Side-chain swaps in an antibody Fv against an HTH cro/C1-type domain-containing protein

The target is an HTH cro/C1-type domain-containing protein.

Target sequence: MVKVADLPSFDMAESLKTEEDIVMYLNMVLEDNDPAELAHALGVIAKARGMTQIANDAGIGREALYKALRQNSAPRFDTINRVVNAIGLKLTIQAP

Starting Fv, with its heavy and light chains each numbered sequentially: VH: QVQLVQSGAEVKKPGASVKVSCKASGYRKKFVYINWMRQAPGQGLEWMGWINLDSGRTKYADKFQGRVTFTLDTSISTAYMELSRLRSDDTAVYYCARTRGFSYKKEYWGQGTLVTVSS VL: DVVMTQSPLSLPVTLGQPASISCRSSQSVDEDDPFHDFHWYLQKPGQSPQLLIYKVSNRRSGVPDRFSGSGSGTDFTLKISRVEAEDVGVYYCMQDDNGLLTFGQGTKLEIK

A model of the two together, with the target as the first chain:
């Protein structure tokens, strides 16, 4: 039996249920032009979708995925791109 | 650009309720939370809970469960904290703070609201 | 319940000298959980608290590089390499465990 006090506190997952929600979140974060914020946002999405599944789809070990998304240094673009693709998205370039 | 403006100081008697407002200019509700904290005179900060600005879902700290309610009026970009059955030890400055997606880098605090509870 | 214990609670420092504030948590911060974080706040006299250092060691924009944060697990440290007059205030550590926030009791830094 799950009591109210025992329920998960990861509320952000409820705001990231659809691909449209995920795209909106990532685009909002990308407006900040901050690689550390992007890494954090990808971590939020990975936790909401399942860290193990995202790691498998990205071809990265689960522990390596955790560390790459938690570090406050700029993550490698290869890692960002693999995670974005594992989420089911594709990075594109648009003229302003 | 983001500013949080809180309602003015209040004086209340024990047993009453108080409702503090927190208005956010430049409002965006998606992926945004308002946290509420308080600080009794000469004391440290104490977290009271949060409200999700998009869904209205709330989390209350155990100490305040049953006495505090967070609400929203999105038409005027305002969050509210209502604390009921006030006691003298509820005298404090109450703060709201806004975060985005649990990113503390984009965190903004209101100026604080003094609530004094005295007979 | 998580308890965050700061040391010292009162820290008089001579201008230009270093300062160090320690924070010990009863619950280990899991640095492999992207939503389990540790931060430092500064509340200057008469002001609202402000985020100073986020995720252990990252300075918020506008925070001078004389501030540095370090630590892991249960033990965390904030250092100021050379204290200046504008550094006066109360410093709080804070742990965010998946949206459940706990503050330390605060350290009052004074120039003396």

All structures and outcomes here are computed, and none has been confirmed by experiment.

The first variant is light F35Y in CDR-L1, where the phenylalanine lies against target Phe10, Val44 and Lys47. The result is a predicted gain, and the variant becomes the running best. Tyrosine keeps those contacts, adds target Ala13 and hydrogen-bonds to the backbone of target Val44. The hydroxyl probably gives an already well-placed ring a polar anchor.

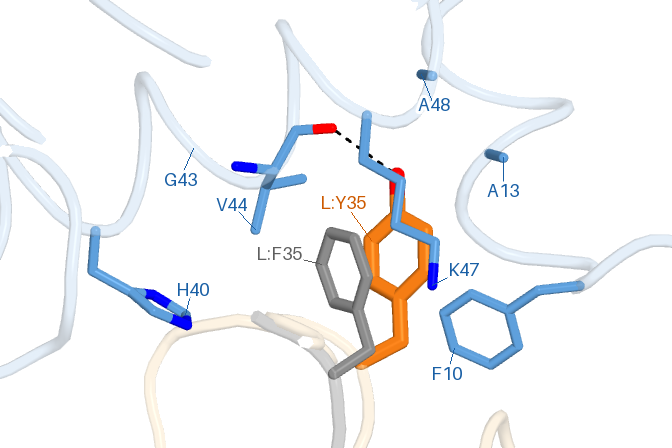
Light F35Y near target Phe10, Ala13, Val44 and Lys47, with the old side chain gray, the new one orange and target residues blue. Here and below, any dashes link polar atoms that lie close in one sampled model; a bond that most other predictions lack is treated as absent in the text.

Next comes light D37S, at a CDR-L1 aspartate with no consistent target contact. It brings a predicted gain and joins light Tyr35 in the running best. Serine makes no lasting contact either, so the contacts do not explain the result.

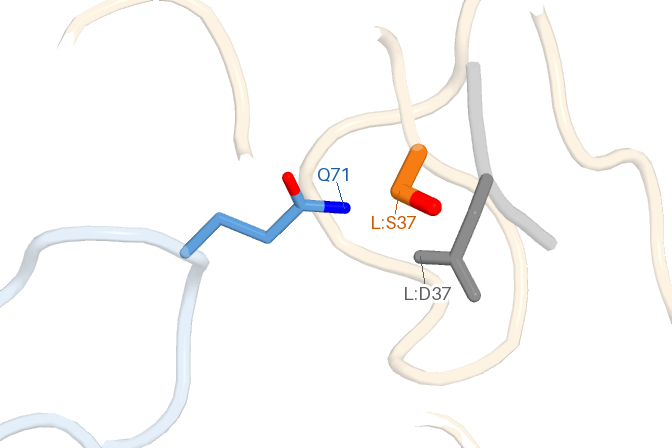
Light D37S, shown with target Gln71.

Heavy K59E reverses the charge of a CDR-H2 lysine that only grazes target Asp6. The prediction is essentially unchanged, and the running best stands. Glutamate finds no regular partner, which suggests that this position is too peripheral for its charge to matter much.

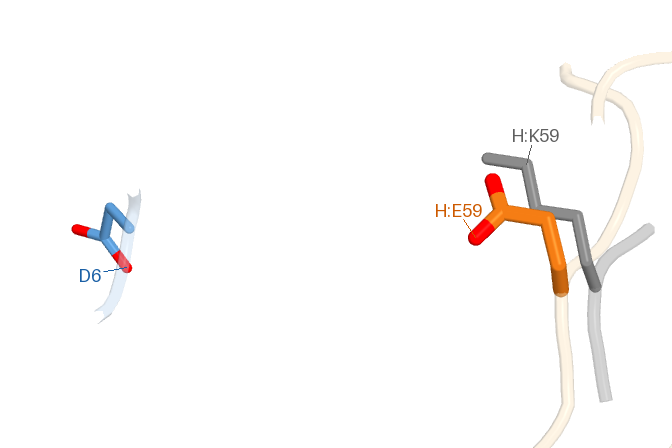
Heavy K59E, shown with target Asp6.

In CDR-L2, light K55Q replaces a lysine that brushes target His40, Gln71 and Asn72. This variant comes out about level and is not kept. Glutamine rests against target Gln71 and uses its backbone to hydrogen-bond to Asn72, while heavy Phe31 loses touch with target Leu16. These small shifts may offset one another.

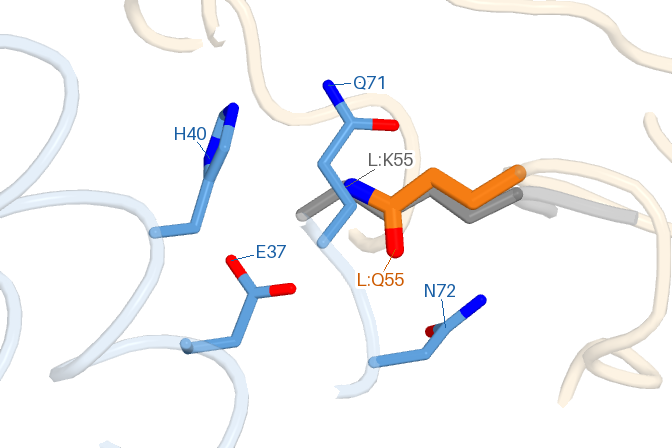
Light K55Q among target Glu37, His40, Gln71 and Asn72.

Heavy Y33G removes a CDR-H1 side chain that hydrogen-bonds to target Asp11 and sits against both Asp11 and Met12. A predicted loss follows, so the tyrosine stays. Glycine has no stable contact. New hydrogen bonds form from heavy Asn52 to target Ser15 and from the heavy Gly101 backbone to target Tyr25, but they apparently cannot replace the tyrosine's hold on this target loop.

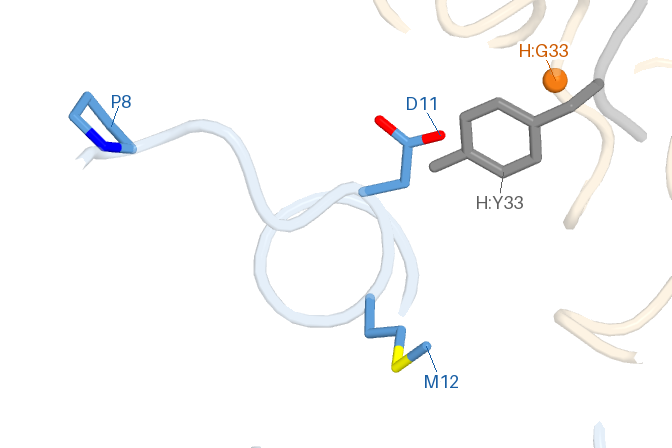
Heavy Y33G beside target Pro8, Asp11 and Met12.

Nearby in CDR-H1, heavy F31R swaps out a ring surrounded by target Ser15, Leu16, Asp21, Met24, Tyr25 and Met28. The predicted loss is large, and the swap is dropped. The modelled arrangement is too uncertain to assign contacts to the arginine. A likely reason for the loss is that this mostly nonpolar patch, where a loop meets a helix, suits an aromatic ring much better than a flexible, charged side chain that is costly to bury.

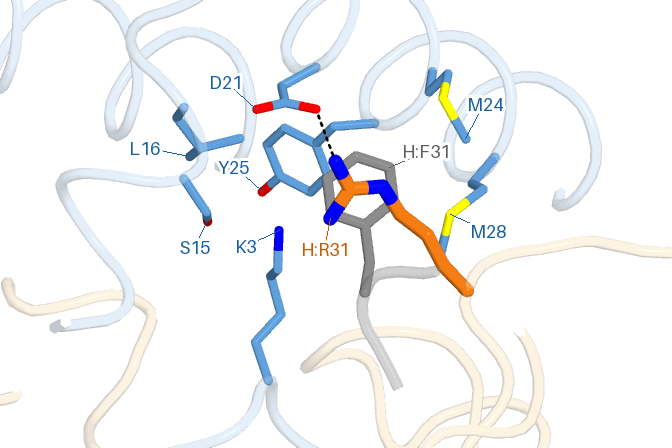
Heavy F31R with target Ser15, Leu16, Asp21, Met24, Tyr25 and Met28.

Light Y35F restores the starting residue at this position. In the running best, the tyrosine touches target Ser9, Met12, Val44 and Lys47 and hydrogen-bonds to the Val44 backbone. The reversal gives a predicted loss, and tyrosine is retained. Phenylalanine meets target Phe10, Val44 and Lys47 but cannot make the hydrogen bond. This agrees with the first variant and points to a useful hydroxyl with either aspartate or serine at light position 37.

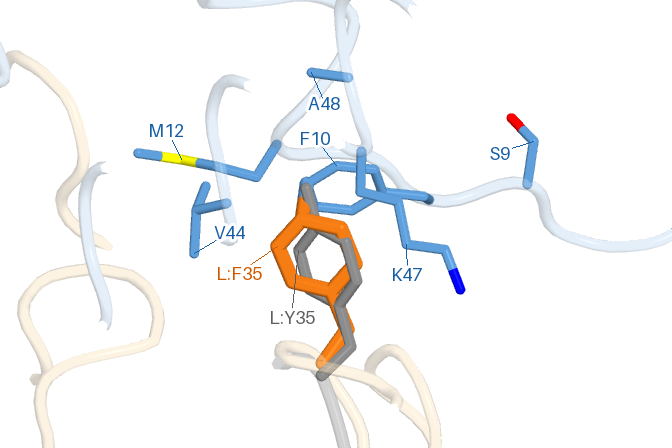
Light Y35F near target Ser9, Phe10, Met12, Val44 and Lys47.

Light P34R changes the neighbouring CDR-L1 proline, which lies along a target helix at Gly43, Val44 and Lys47. The outcome is a predicted loss, leaving the running best as it is. Arginine still touches target Gly43 and Val44, and it adds hydrogen bonds from its own backbone to target His40 and to the backbone of target Leu69. Its contact with target Lys47 disappears, however, as does that of light Tyr35 with target Met12. Proline's compact, rigid ring may seat the loop in a way that extra hydrogen bonds do not make up for.

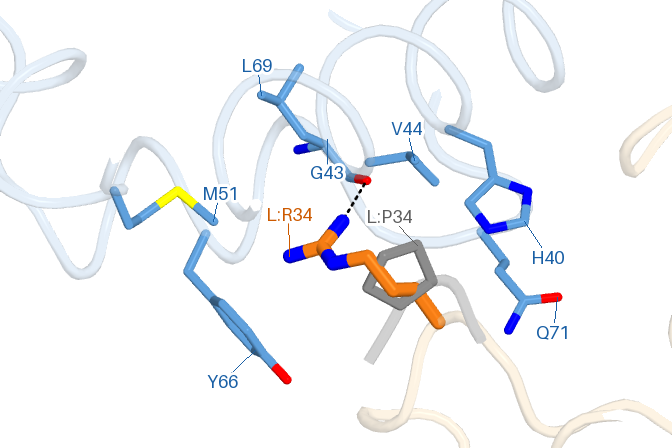
Light P34R with target His40, Gly43, Val44 and Leu69.

Heavy Y33F takes just the hydroxyl from the tyrosine that contacts target Met12 and hydrogen-bonds to Asp11. This produces a large predicted loss and is not carried forward. Phenylalanine stays against target Asp11, but both the hydrogen bond and the Met12 contact are gone. Together with the glycine variant, this suggests that the position needs the hydroxyl and that a ring alone is insufficient. The contacts do not settle why phenylalanine costs more than glycine.

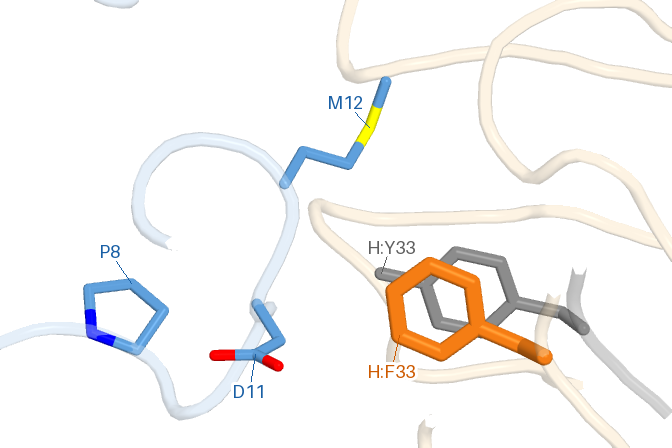
Heavy Y33F beside target Pro8, Asp11 and Met12.

In CDR-L3, light N98W replaces an asparagine in marginal contact with target Pro8, Ser9 and Lys47. Neither a clear gain nor a clear loss is predicted, so asparagine remains. Tryptophan settles against target Phe10 and Lys47, while light Tyr35 gains a hydrogen bond to the target Ala48 backbone and gives up Met12. The larger ring seems to redistribute the packing without improving it.

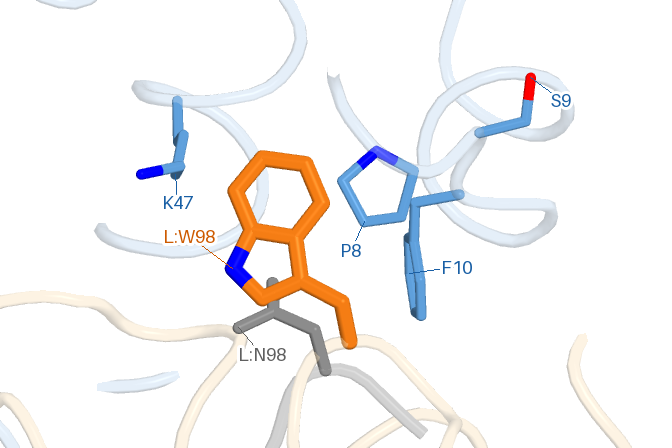
Light N98W near target Pro8, Ser9, Phe10 and Lys47.

Heavy R57A shortens a CDR-H2 arginine that leans on target Asp11 and forms a salt bridge with it. The prediction hardly moves, and the running best is unchanged. Alanine only skims target Asp11. The salt bridge appears to contribute little, perhaps because water competes well for both charges.

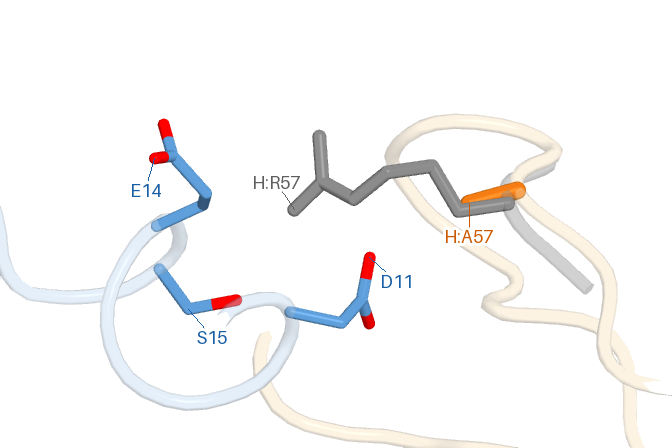
Heavy R57A with target Asp11, Glu14 and Ser15.

Heavy R57N exchanges the same arginine, paired with target Asp11, for a neutral amide. The predicted outcome is again level, and arginine stays. Asparagine hydrogen-bonds to target Asp11. Since a salt bridge, a hydrogen bond and almost no contact all fare alike, this position looks tolerant.

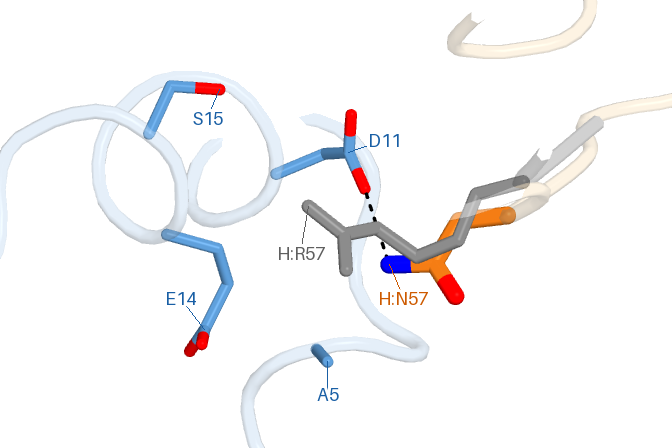
Heavy R57N with target Ala5, Asp11, Glu14 and Ser15.

Also in CDR-H2, heavy N52Q adds a methylene to an asparagine that hydrogen-bonds to target Asp11. The variant shows a predicted loss and is set aside. Glutamine misses target Asp11 and merely brushes Ser15. The salt bridge from heavy Arg57 to target Asp11 also goes, along with a hydrogen bond from light Ser57 to target Asn72. The longer amide probably fits poorly here and disturbs its surroundings.

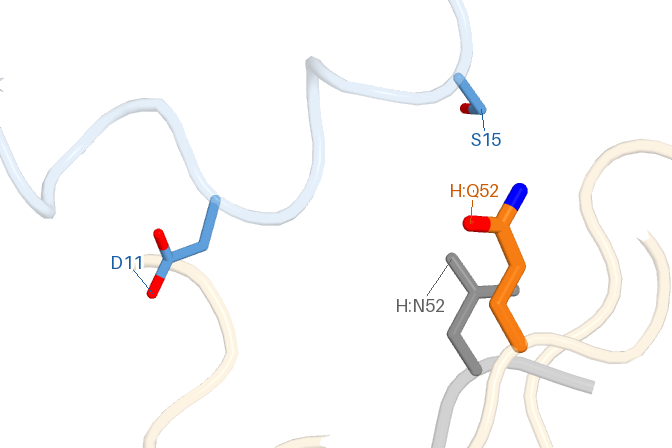
Heavy N52Q near target Asp11 and Ser15.

Light Y35W enlarges the ring that contacts target Ser9, Met12, Val44 and Lys47 and hydrogen-bonds to the Val44 backbone. No appreciable change is predicted, and the running best keeps tyrosine. Tryptophan lies against target Phe10 and Met12 without that hydrogen bond. Its broader surface may compensate for the missing hydroxyl in a way that phenylalanine's cannot.

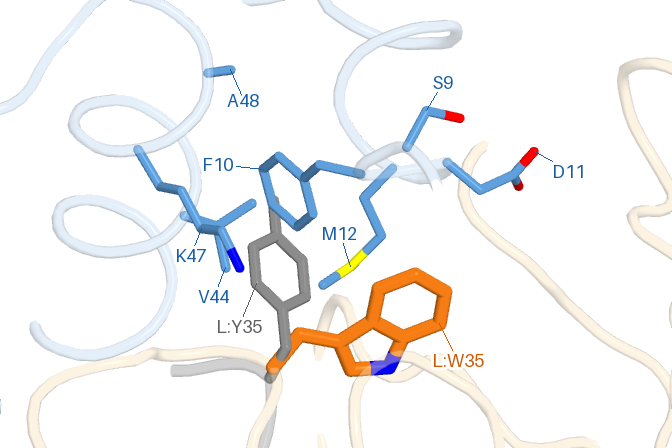
Light Y35W among target Ser9, Phe10, Met12, Val44 and Lys47.

Heavy G101L adds a side chain in CDR-H3, where glycine makes only glancing contact with target Met12. A predicted gain makes this variant the running best. Leucine nestles against target Met12, Leu16 and Tyr25, and its backbone hydrogen-bonds to Tyr25. It probably fills nonpolar space beside the patch that heavy Phe31 covers. That seems to outweigh the contacts given up, which include heavy Tyr33's packing against target Asp11 and heavy Asn52's hydrogen bond to the same residue.

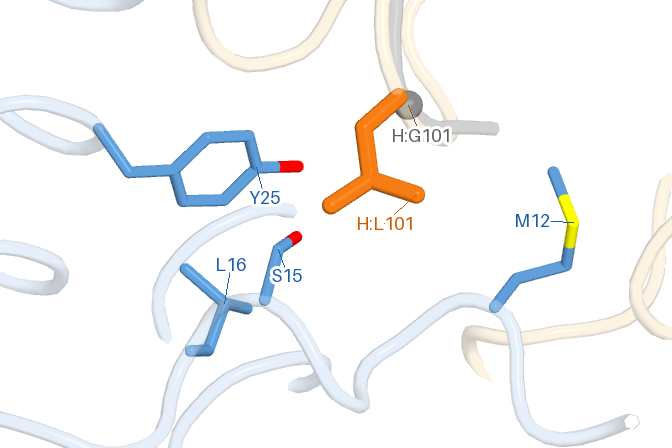
Heavy G101L with target Met12, Ser15, Leu16 and Tyr25.

The best design overall carries light F35Y, light D37S and heavy G101L. Together they give a large predicted gain over the start, and the interface is modelled with confidence.

Final Fv: VH: QVQLVQSGAEVKKPGASVKVSCKASGYRKKFVYINWMRQAPGQGLEWMGWINLDSGRTKYADKFQGRVTFTLDTSISTAYMELSRLRSDDTAVYYCARTRLFSYKKEYWGQGTLVTVSS VL: DVVMTQSPLSLPVTLGQPASISCRSSQSVDEDDPYHSFHWYLQKPGQSPQLLIYKVSNRRSGVPDRFSGSGSGTDFTLKISRVEAEDVGVYYCMQDDNGLLTFGQGTKLEIK

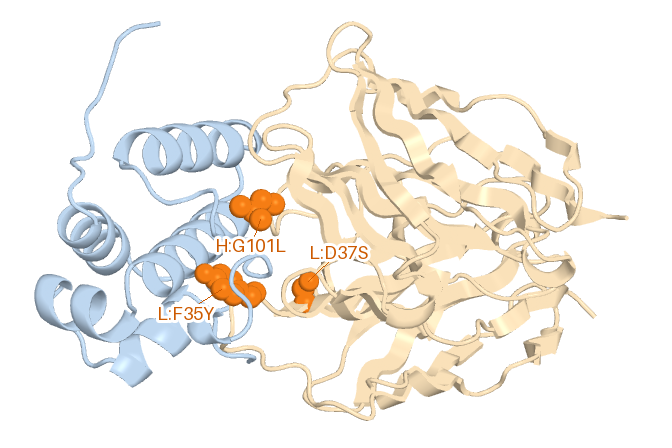
The whole final complex, with the target pale blue, the binder pale orange and side chains that differ from the start as orange spheres.

For this target, the predictions favor nonpolar coverage of the surface formed by Met12, Leu16, Met24, Tyr25 and Met28, using phenylalanine at heavy 31 and leucine at heavy 101. They favor tyrosine at heavy 33, where it can hydrogen-bond to the target loop at Asp11 or, in the final model, the Met12 backbone. Against the target helix bearing Gly43, Val44 and Lys47, they prefer proline at light 34 and tyrosine at light 35, with tryptophan about as good at the latter. Serine is preferred to aspartate at light 37 for reasons the contacts leave open.

Around this core, the final model pairs basic heavy-chain residues with target Asp21, Glu31, Asp32 and Asp34, and acidic CDR-L1 residues with target Lys47 and Arg70, though no swap tests those pairs. The swaps tried at heavy 57, heavy 59, light 55 and light 98 make little predicted difference. The predictions argue against arginine at heavy 31 or light 34, against lengthening heavy Asn52 to glutamine, against glycine at heavy 33, and against reducing either heavy Tyr33 or light Tyr35 to phenylalanine.